# Designing a nanobody against the Doc toxin

The target is the Death on curing protein (Doc toxin) from Rhodopirellula.

Target sequence: MKIQLSKAAANDIHEIETYTLSNFGTSQTLDFLGKLEDALTLISTQSAMGTLRPEFDPPNHQFRYQAILRSFIVVYEEHEESLLVAQIIHGSRNLLSELLRESGDETE

Starting nanobody, numbered sequentially along the chain: EVQLQESGGGLVQAGGSLRLSCAASGSTVIFLRMGWYRQAPGKQREVVAVITGNGLPIYVDSVKGRFTISRDNAKNTVYLQMNSLKPEDTAVYYCNVKTIIDGGKEEWGKGTLVTVSS

All structures and binding effects here are computed, not measured, and may be mistaken.

## Mutant 1

Problem: In the binder's CDR2, Thr52 hydrogen-bonds to target Glu17, Asn54 meets His14, Leu56 lies against Glu17 and Leu21, and Ile58 against Leu21, Thr26 and Leu30. What do T52R, N54V, L56I and I58L do?

Solution: Predicted affinity is lower, so the starting nanobody remains the working design. The mutant cannot be placed reliably on the target. Arginine may be too long for threonine's site, but any of the replacements could contribute.

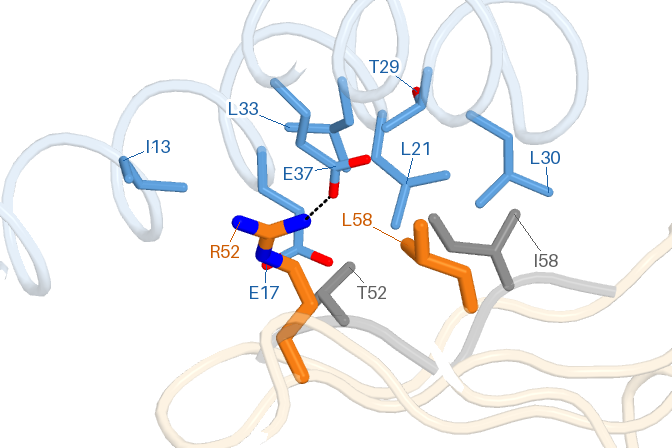
T52R and I58L near target Glu17, Leu21 and Leu30, with old side chains gray, new ones orange and target residues blue. Only one of the repeated predictions is pictured each time, with dashes for its possible hydrogen bonds; some don't hold up in repeat predictions, and the text doesn't count them.

## Mutant 2

Problem: Binder Ile30 grazes target Ile3, Leu56 meets Glu17 and Leu21, Tyr59's backbone hydrogen-bonds to Thr26, and Lys98 forms a salt bridge with Asp38. How does I30L, L56F, Y59K and K98F fare?

Solution: This set lowers predicted affinity and leaves the binding position uncertain. Phe98 cannot form a salt bridge, and Phe56 may crowd the target helix, though neither is tested alone.

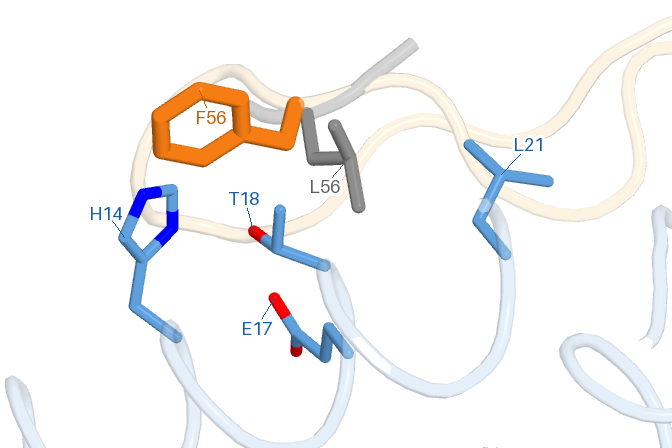
L56F overlaid on the earlier pose, beside target Glu17 and Leu21.

## Mutant 3

Problem: Binder Thr28 has no lasting contact, Asn54 meets target His14, and in CDR3 Ile100 touches Ile3 while Gly104 brushes Thr41. What follows from T28I, N54G, I100F and G104P?

Solution: Predicted affinity is higher, and this becomes the working design. Phe100 contacts target Ile3 and Leu40, with a backbone hydrogen bond to Ile3, while Pro104 rests on Thr41 and Ser44. Ile28 stays free, Gly54 only skims His14, and Lys98 loses its salt bridge to Asp38. The ring may cover more hydrophobic surface and proline may stiffen the loop, but their contributions cannot be separated.

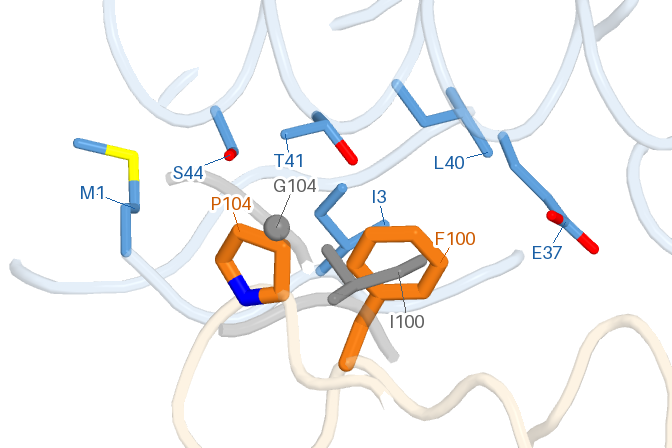
I100F and G104P with target Ile3, Leu40, Thr41 and Ser44.

## Mutant 4

Problem: Binder Arg33 pairs with target Glu37, and Ile58 now sits against Thr26, Thr29 and Leu30. Pro57 lightly touches Leu21, as Gly103 does Met1 and Lys2. What is the effect of R33N, P57R, I58H and G103R?

Solution: Predicted affinity is much lower, with no dependable model of the complex. Removing a charge pair and putting polar histidine beside a leucine are both plausible costs.

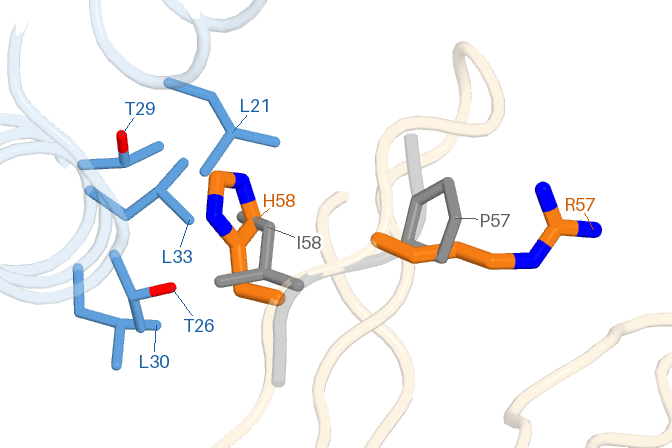
I58H and P57R overlaid on the earlier pose, near target Leu21, Thr26 and Leu30.

## Mutant 5

Problem: Binder Thr52 bonds to target Glu17, Ile58 contacts Thr26, Thr29 and Leu30, and Phe100 covers Ile3 and Leu40. Where do T52E, I58L and F100S lead?

Solution: They lead to far lower predicted affinity and an unresolved placement. Glu52 could repel target Glu17, and serine offers little of phenylalanine's hydrophobic surface.

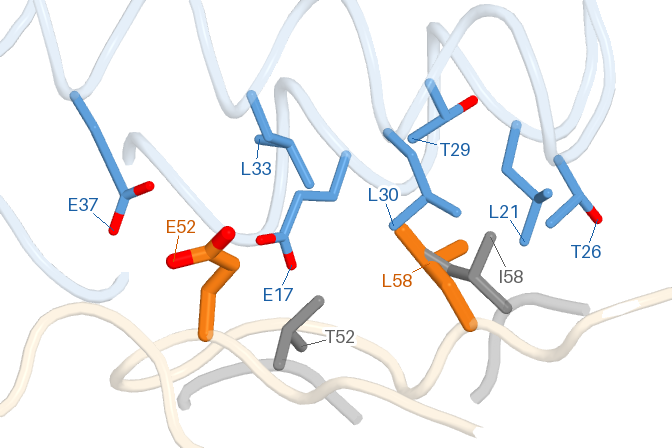
I58L and T52E with target Glu17, Thr26 and Leu30.

## Mutant 6

Problem: Binder Gly54 skims target His14, Ile101 brushes Lys2, and Ile58 leans on Thr26, Thr29 and Leu30. What happens with G54N, I58G and I101L?

Solution: The mutant has much lower predicted affinity and no trustworthy pose. Since the starting nanobody binds in the model with Asn54, removing the side chain at 58 seems a likelier cause.

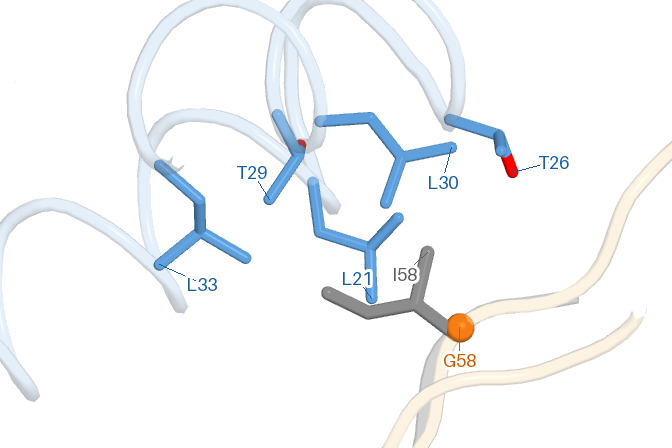
I58G overlaid on the earlier pose, facing target Thr26, Thr29 and Leu30.

## Mutant 7

Problem: Binder Val50 and Ile58 share target Leu30, Gly54 is near His14, and Phe100 meets Ile3 and Leu40. How do V50I, G54S, I58P and F100Y compare?

Solution: Predicted affinity is far lower, and the docking is uncertain. Proline may distort the backbone beside binder Tyr59, which bonds to target Thr26. Tyrosine's added hydroxyl cannot be judged separately.

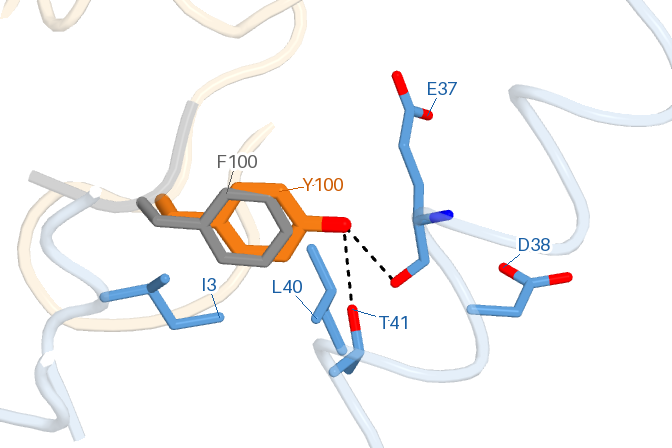
F100Y among target Ile3, Glu37, Leu40 and Thr41.

## Mutant 8

Problem: Binder Leu56 lies against Glu17 and Leu21 on a target helix. What does L56V do alone?

Solution: This one replacement makes predicted affinity much lower, and no reliable pose emerges. Valine is also hydrophobic, but it is shorter and branches nearer the backbone. With isoleucine and phenylalanine also appearing in weaker-ranked mutants, the site probably depends on leucine's shape.

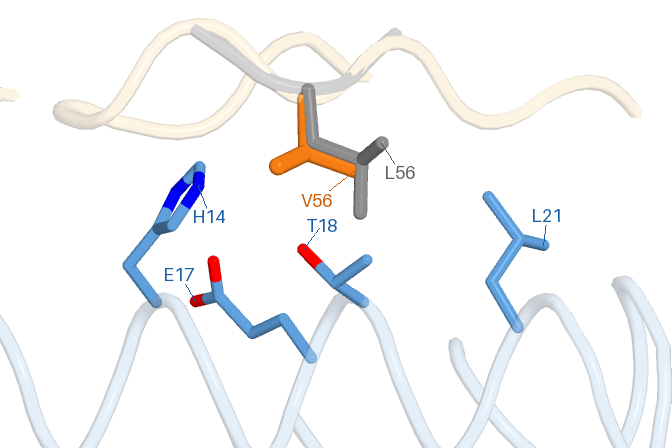
L56V beside target His14, Glu17 and Leu21.

## Mutant 9

Problem: Binder Ile30 in CDR1 just reaches target Leu5, while Val29 and CDR3's Lys105 make no stable contact. What comes of V29S, I30S and K105I?

Solution: Higher predicted affinity makes this the working design. None of the new residues holds a target contact, although binder Lys98 gains a salt bridge with Glu37. The effect may be indirect, through loop shape.

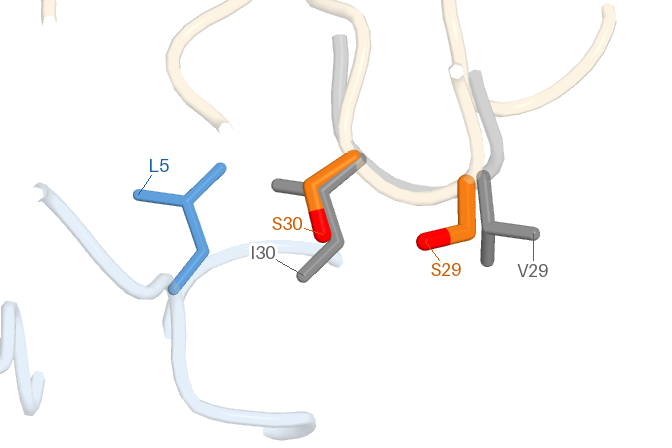
I30S and V29S with target Leu5.

## Mutant 10

Problem: Binder Thr99, in CDR3, has no persistent contact with the target. What is the result of T99D?

Solution: Predicted affinity is much higher, and the replacement joins the working design. Asp99 makes no steady target contact either, but its surroundings shift. Binder Phe31 now meets target Leu5 and Ile13, and Arg33 meets Leu33. Binder Leu32 and Lys98 stop resting against Glu37, and Ile58 leaves Thr29. Aspartate may organize the loops so that Phe31 reaches hydrophobic surface, though the contacts do not show how.

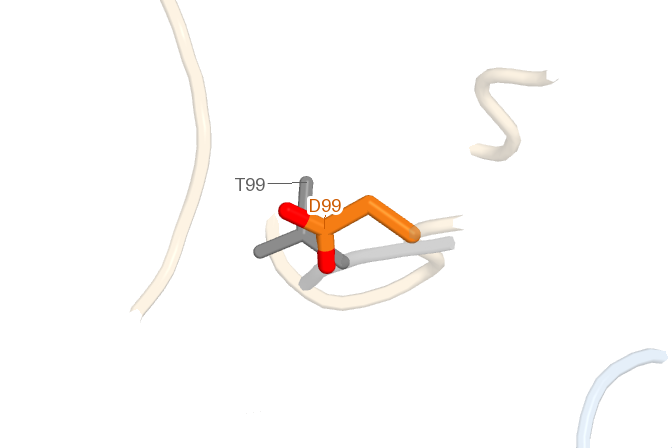
T99D, with no target residue close enough to draw.

## Mutant 11

Problem: Binder Ser29 and Asp99 stay clear of the target, Phe100 contacts Ile3, Glu37 and Leu40, and Pro104 touches Thr41. What if S29V, D99T, F100I and P104G restore the starting residues?

Solution: The result is lower predicted affinity. Ile100 keeps the same partners, but Gly104 loses Thr41 and binder Arg33 loses Leu33. The backbone bond to target Ile3 moves from binder Ile101 to Asp102. Despite regained contacts at binder Ile58 and Lys98, this shifted CDR3 arrangement appears less favorable.

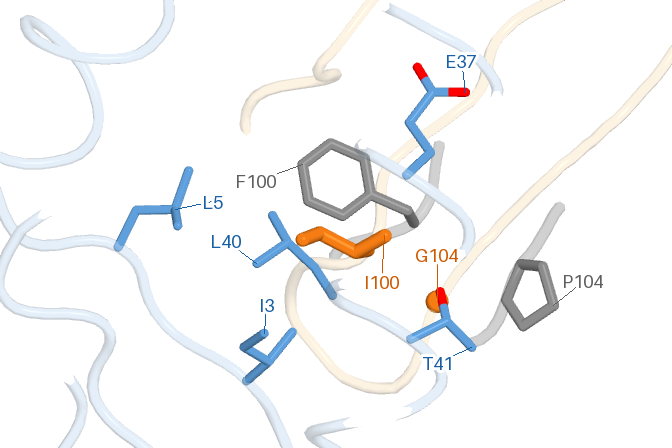
F100I and P104G near target Ile3, Leu40 and Thr41.

## Mutant 12

Problem: Binder Arg33 pairs with target Glu37, Thr52 bonds to Glu17, Ile58 meets Leu21 and Thr26, and Phe100 covers Ile3, Glu37 and Leu40. What do R33I, T52H, I58Y and F100H bring?

Solution: Predicted affinity ends up far lower, without a credible placement. Isoleucine cannot keep the salt bridge, and the rings at 52 and 58 may crowd their sites. With so many contacts altered, no single cause stands out.

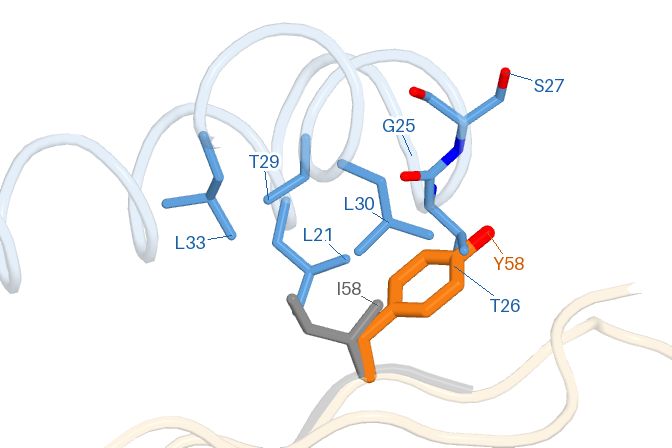
I58Y overlaid on the earlier pose, near target Leu21, Thr26 and Leu30.

## Mutant 13

Problem: Binder Thr52 both touches and hydrogen-bonds to target Glu17. How does T52N fare?

Solution: On its own it gives much lower predicted affinity and an uncertain pose. Asparagine can also donate hydrogen bonds, so polarity alone seems insufficient. Threonine's compact, branched side chain probably places its hydroxyl at a suitable distance from the glutamate.

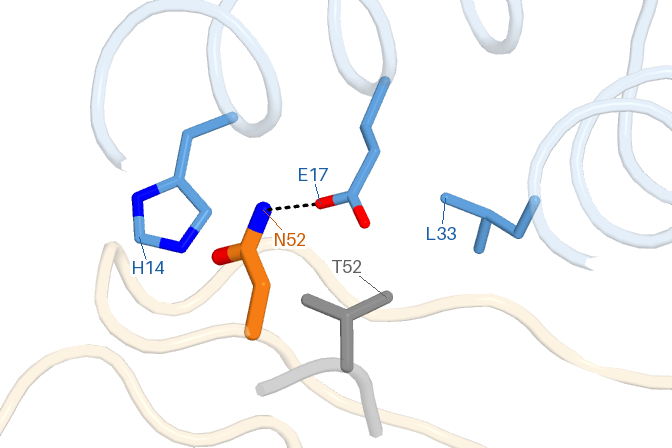
T52N with target His14, Glu17 and Leu33.

## Mutant 14

Problem: Binder Leu56 meets target Glu17 and Leu21, and Glu106 has no lasting contact. Ile101 runs along the target strand at Lys2, Ile3 and Leu5, bonding to Ile3's backbone. What follows from L56V, I101L and E106D?

Solution: Predicted affinity is lower. Val56 contacts His14 instead of Glu17 and Leu21, and Leu101 keeps the backbone bond but loses Lys2. Asp106 stays free, while binder Phe31 gains Ala10. Given mutant 8, Val56 is the main suspect.

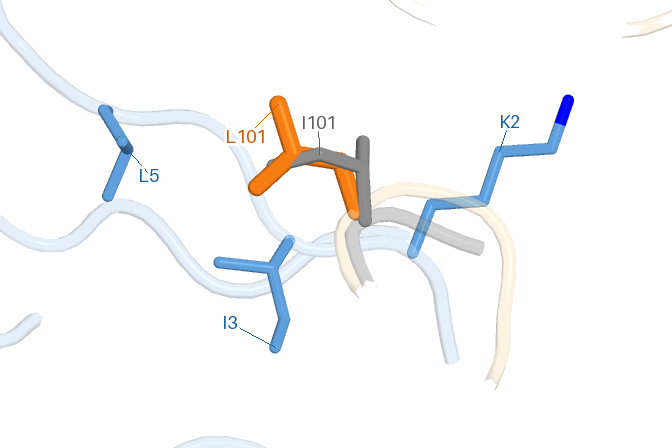
I101L beside target Lys2, Ile3 and Leu5.

## Mutant 15

Problem: Binder Thr52 and Leu56 both engage target Glu17, Leu56 also reaches Leu21, and Asp102 lies against Lys2. What is the effect of T52S, L56F and D102T?

Solution: A far lower predicted affinity comes with no settled pose. Serine keeps the hydroxyl but lacks the methyl that may orient it. Phenylalanine's bulk and the loss of a negative charge beside Lys2 could matter too.

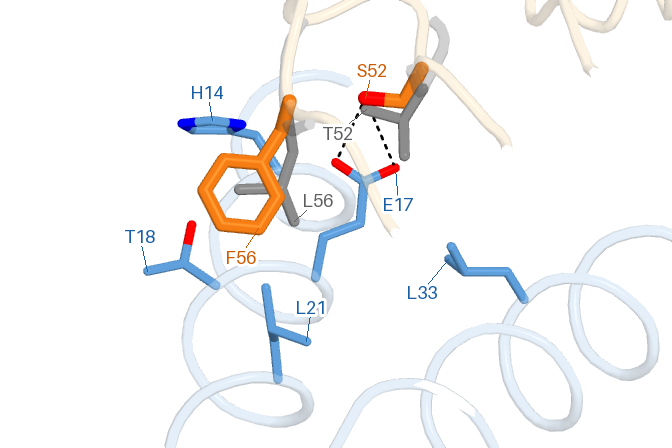
L56F and T52S near target Glu17, Leu21 and Leu33.

## Mutant 16

Problem: Binder Ile58 contacts target Leu21 and Thr26, Ile101 spans Lys2, Ile3 and Leu5, and Asp102 meets Lys2. What happens with I58Y, I101G and D102E?

Solution: Predicted affinity is much lower, and the complex cannot be modelled with confidence. Glycine removes a hydrophobic side chain and may loosen the strand pairing, while tyrosine may be too large at 58.

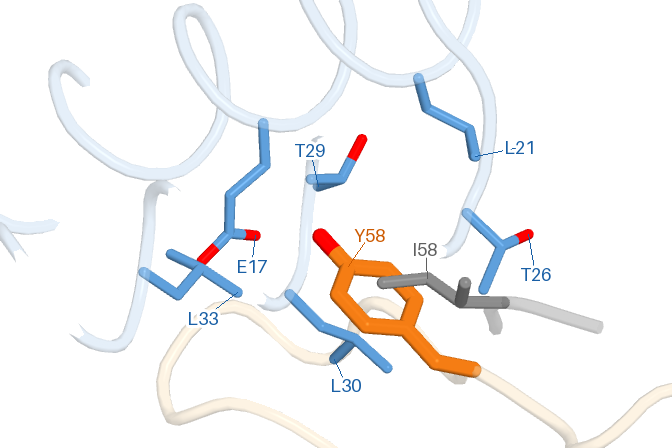
I58Y with target Leu21, Thr26 and Leu30.

## The final design

The best design is mutant 10, whose predicted affinity is much higher than the starting nanobody's. It carries T28I, V29S, I30S, N54G, T99D, I100F, G104P and K105I.

Final sequence: EVQLQESGGGLVQAGGSLRLSCAASGSISSFLRMGWYRQAPGKQREVVAVITGGGLPIYVDSVKGRFTISRDNAKNTVYLQMNSLKPEDTAVYYCNVKDFIDGPIEEWGKGTLVTVSS

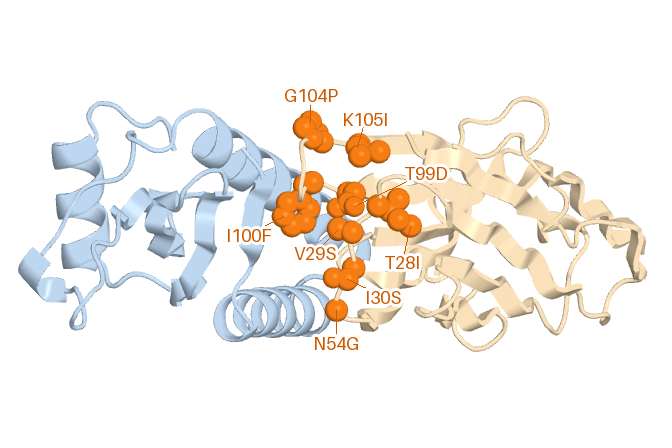
The final complex, with the target pale blue, the binder pale orange and side chains that differ from the start as orange spheres.

## What this target wants

Along the target's helices, the predictions favor closely fitting binder side chains: threonine at 52 to bond with Glu17, leucine at 56 against Glu17 and Leu21, and isoleucine at 58 against Leu21 and Thr26. Single replacements support the first two, whereas position 58 only changes alongside others. Binder Val47 and Val50 cover Leu30, Tyr59's backbone bonds to Thr26, and Arg33 supplies a positive charge for Glu37.

Around the target's N-terminal strand, they favor hydrophobic binder residues: Phe31 against Leu5 and Ile13, Phe100 against Ile3 and Leu40, and Ile101 pairing with Ile3's backbone. Binder Asp102 meets Lys2 and Pro104 meets Thr41. Aspartate at 99 is strongly favored despite having no steady target contact.

The predictions argue against asparagine at 52 and valine at 56. Less directly, they disfavor reshaping 58, removing the charge at 33, putting serine or histidine at 100, and stripping the side chain from 101.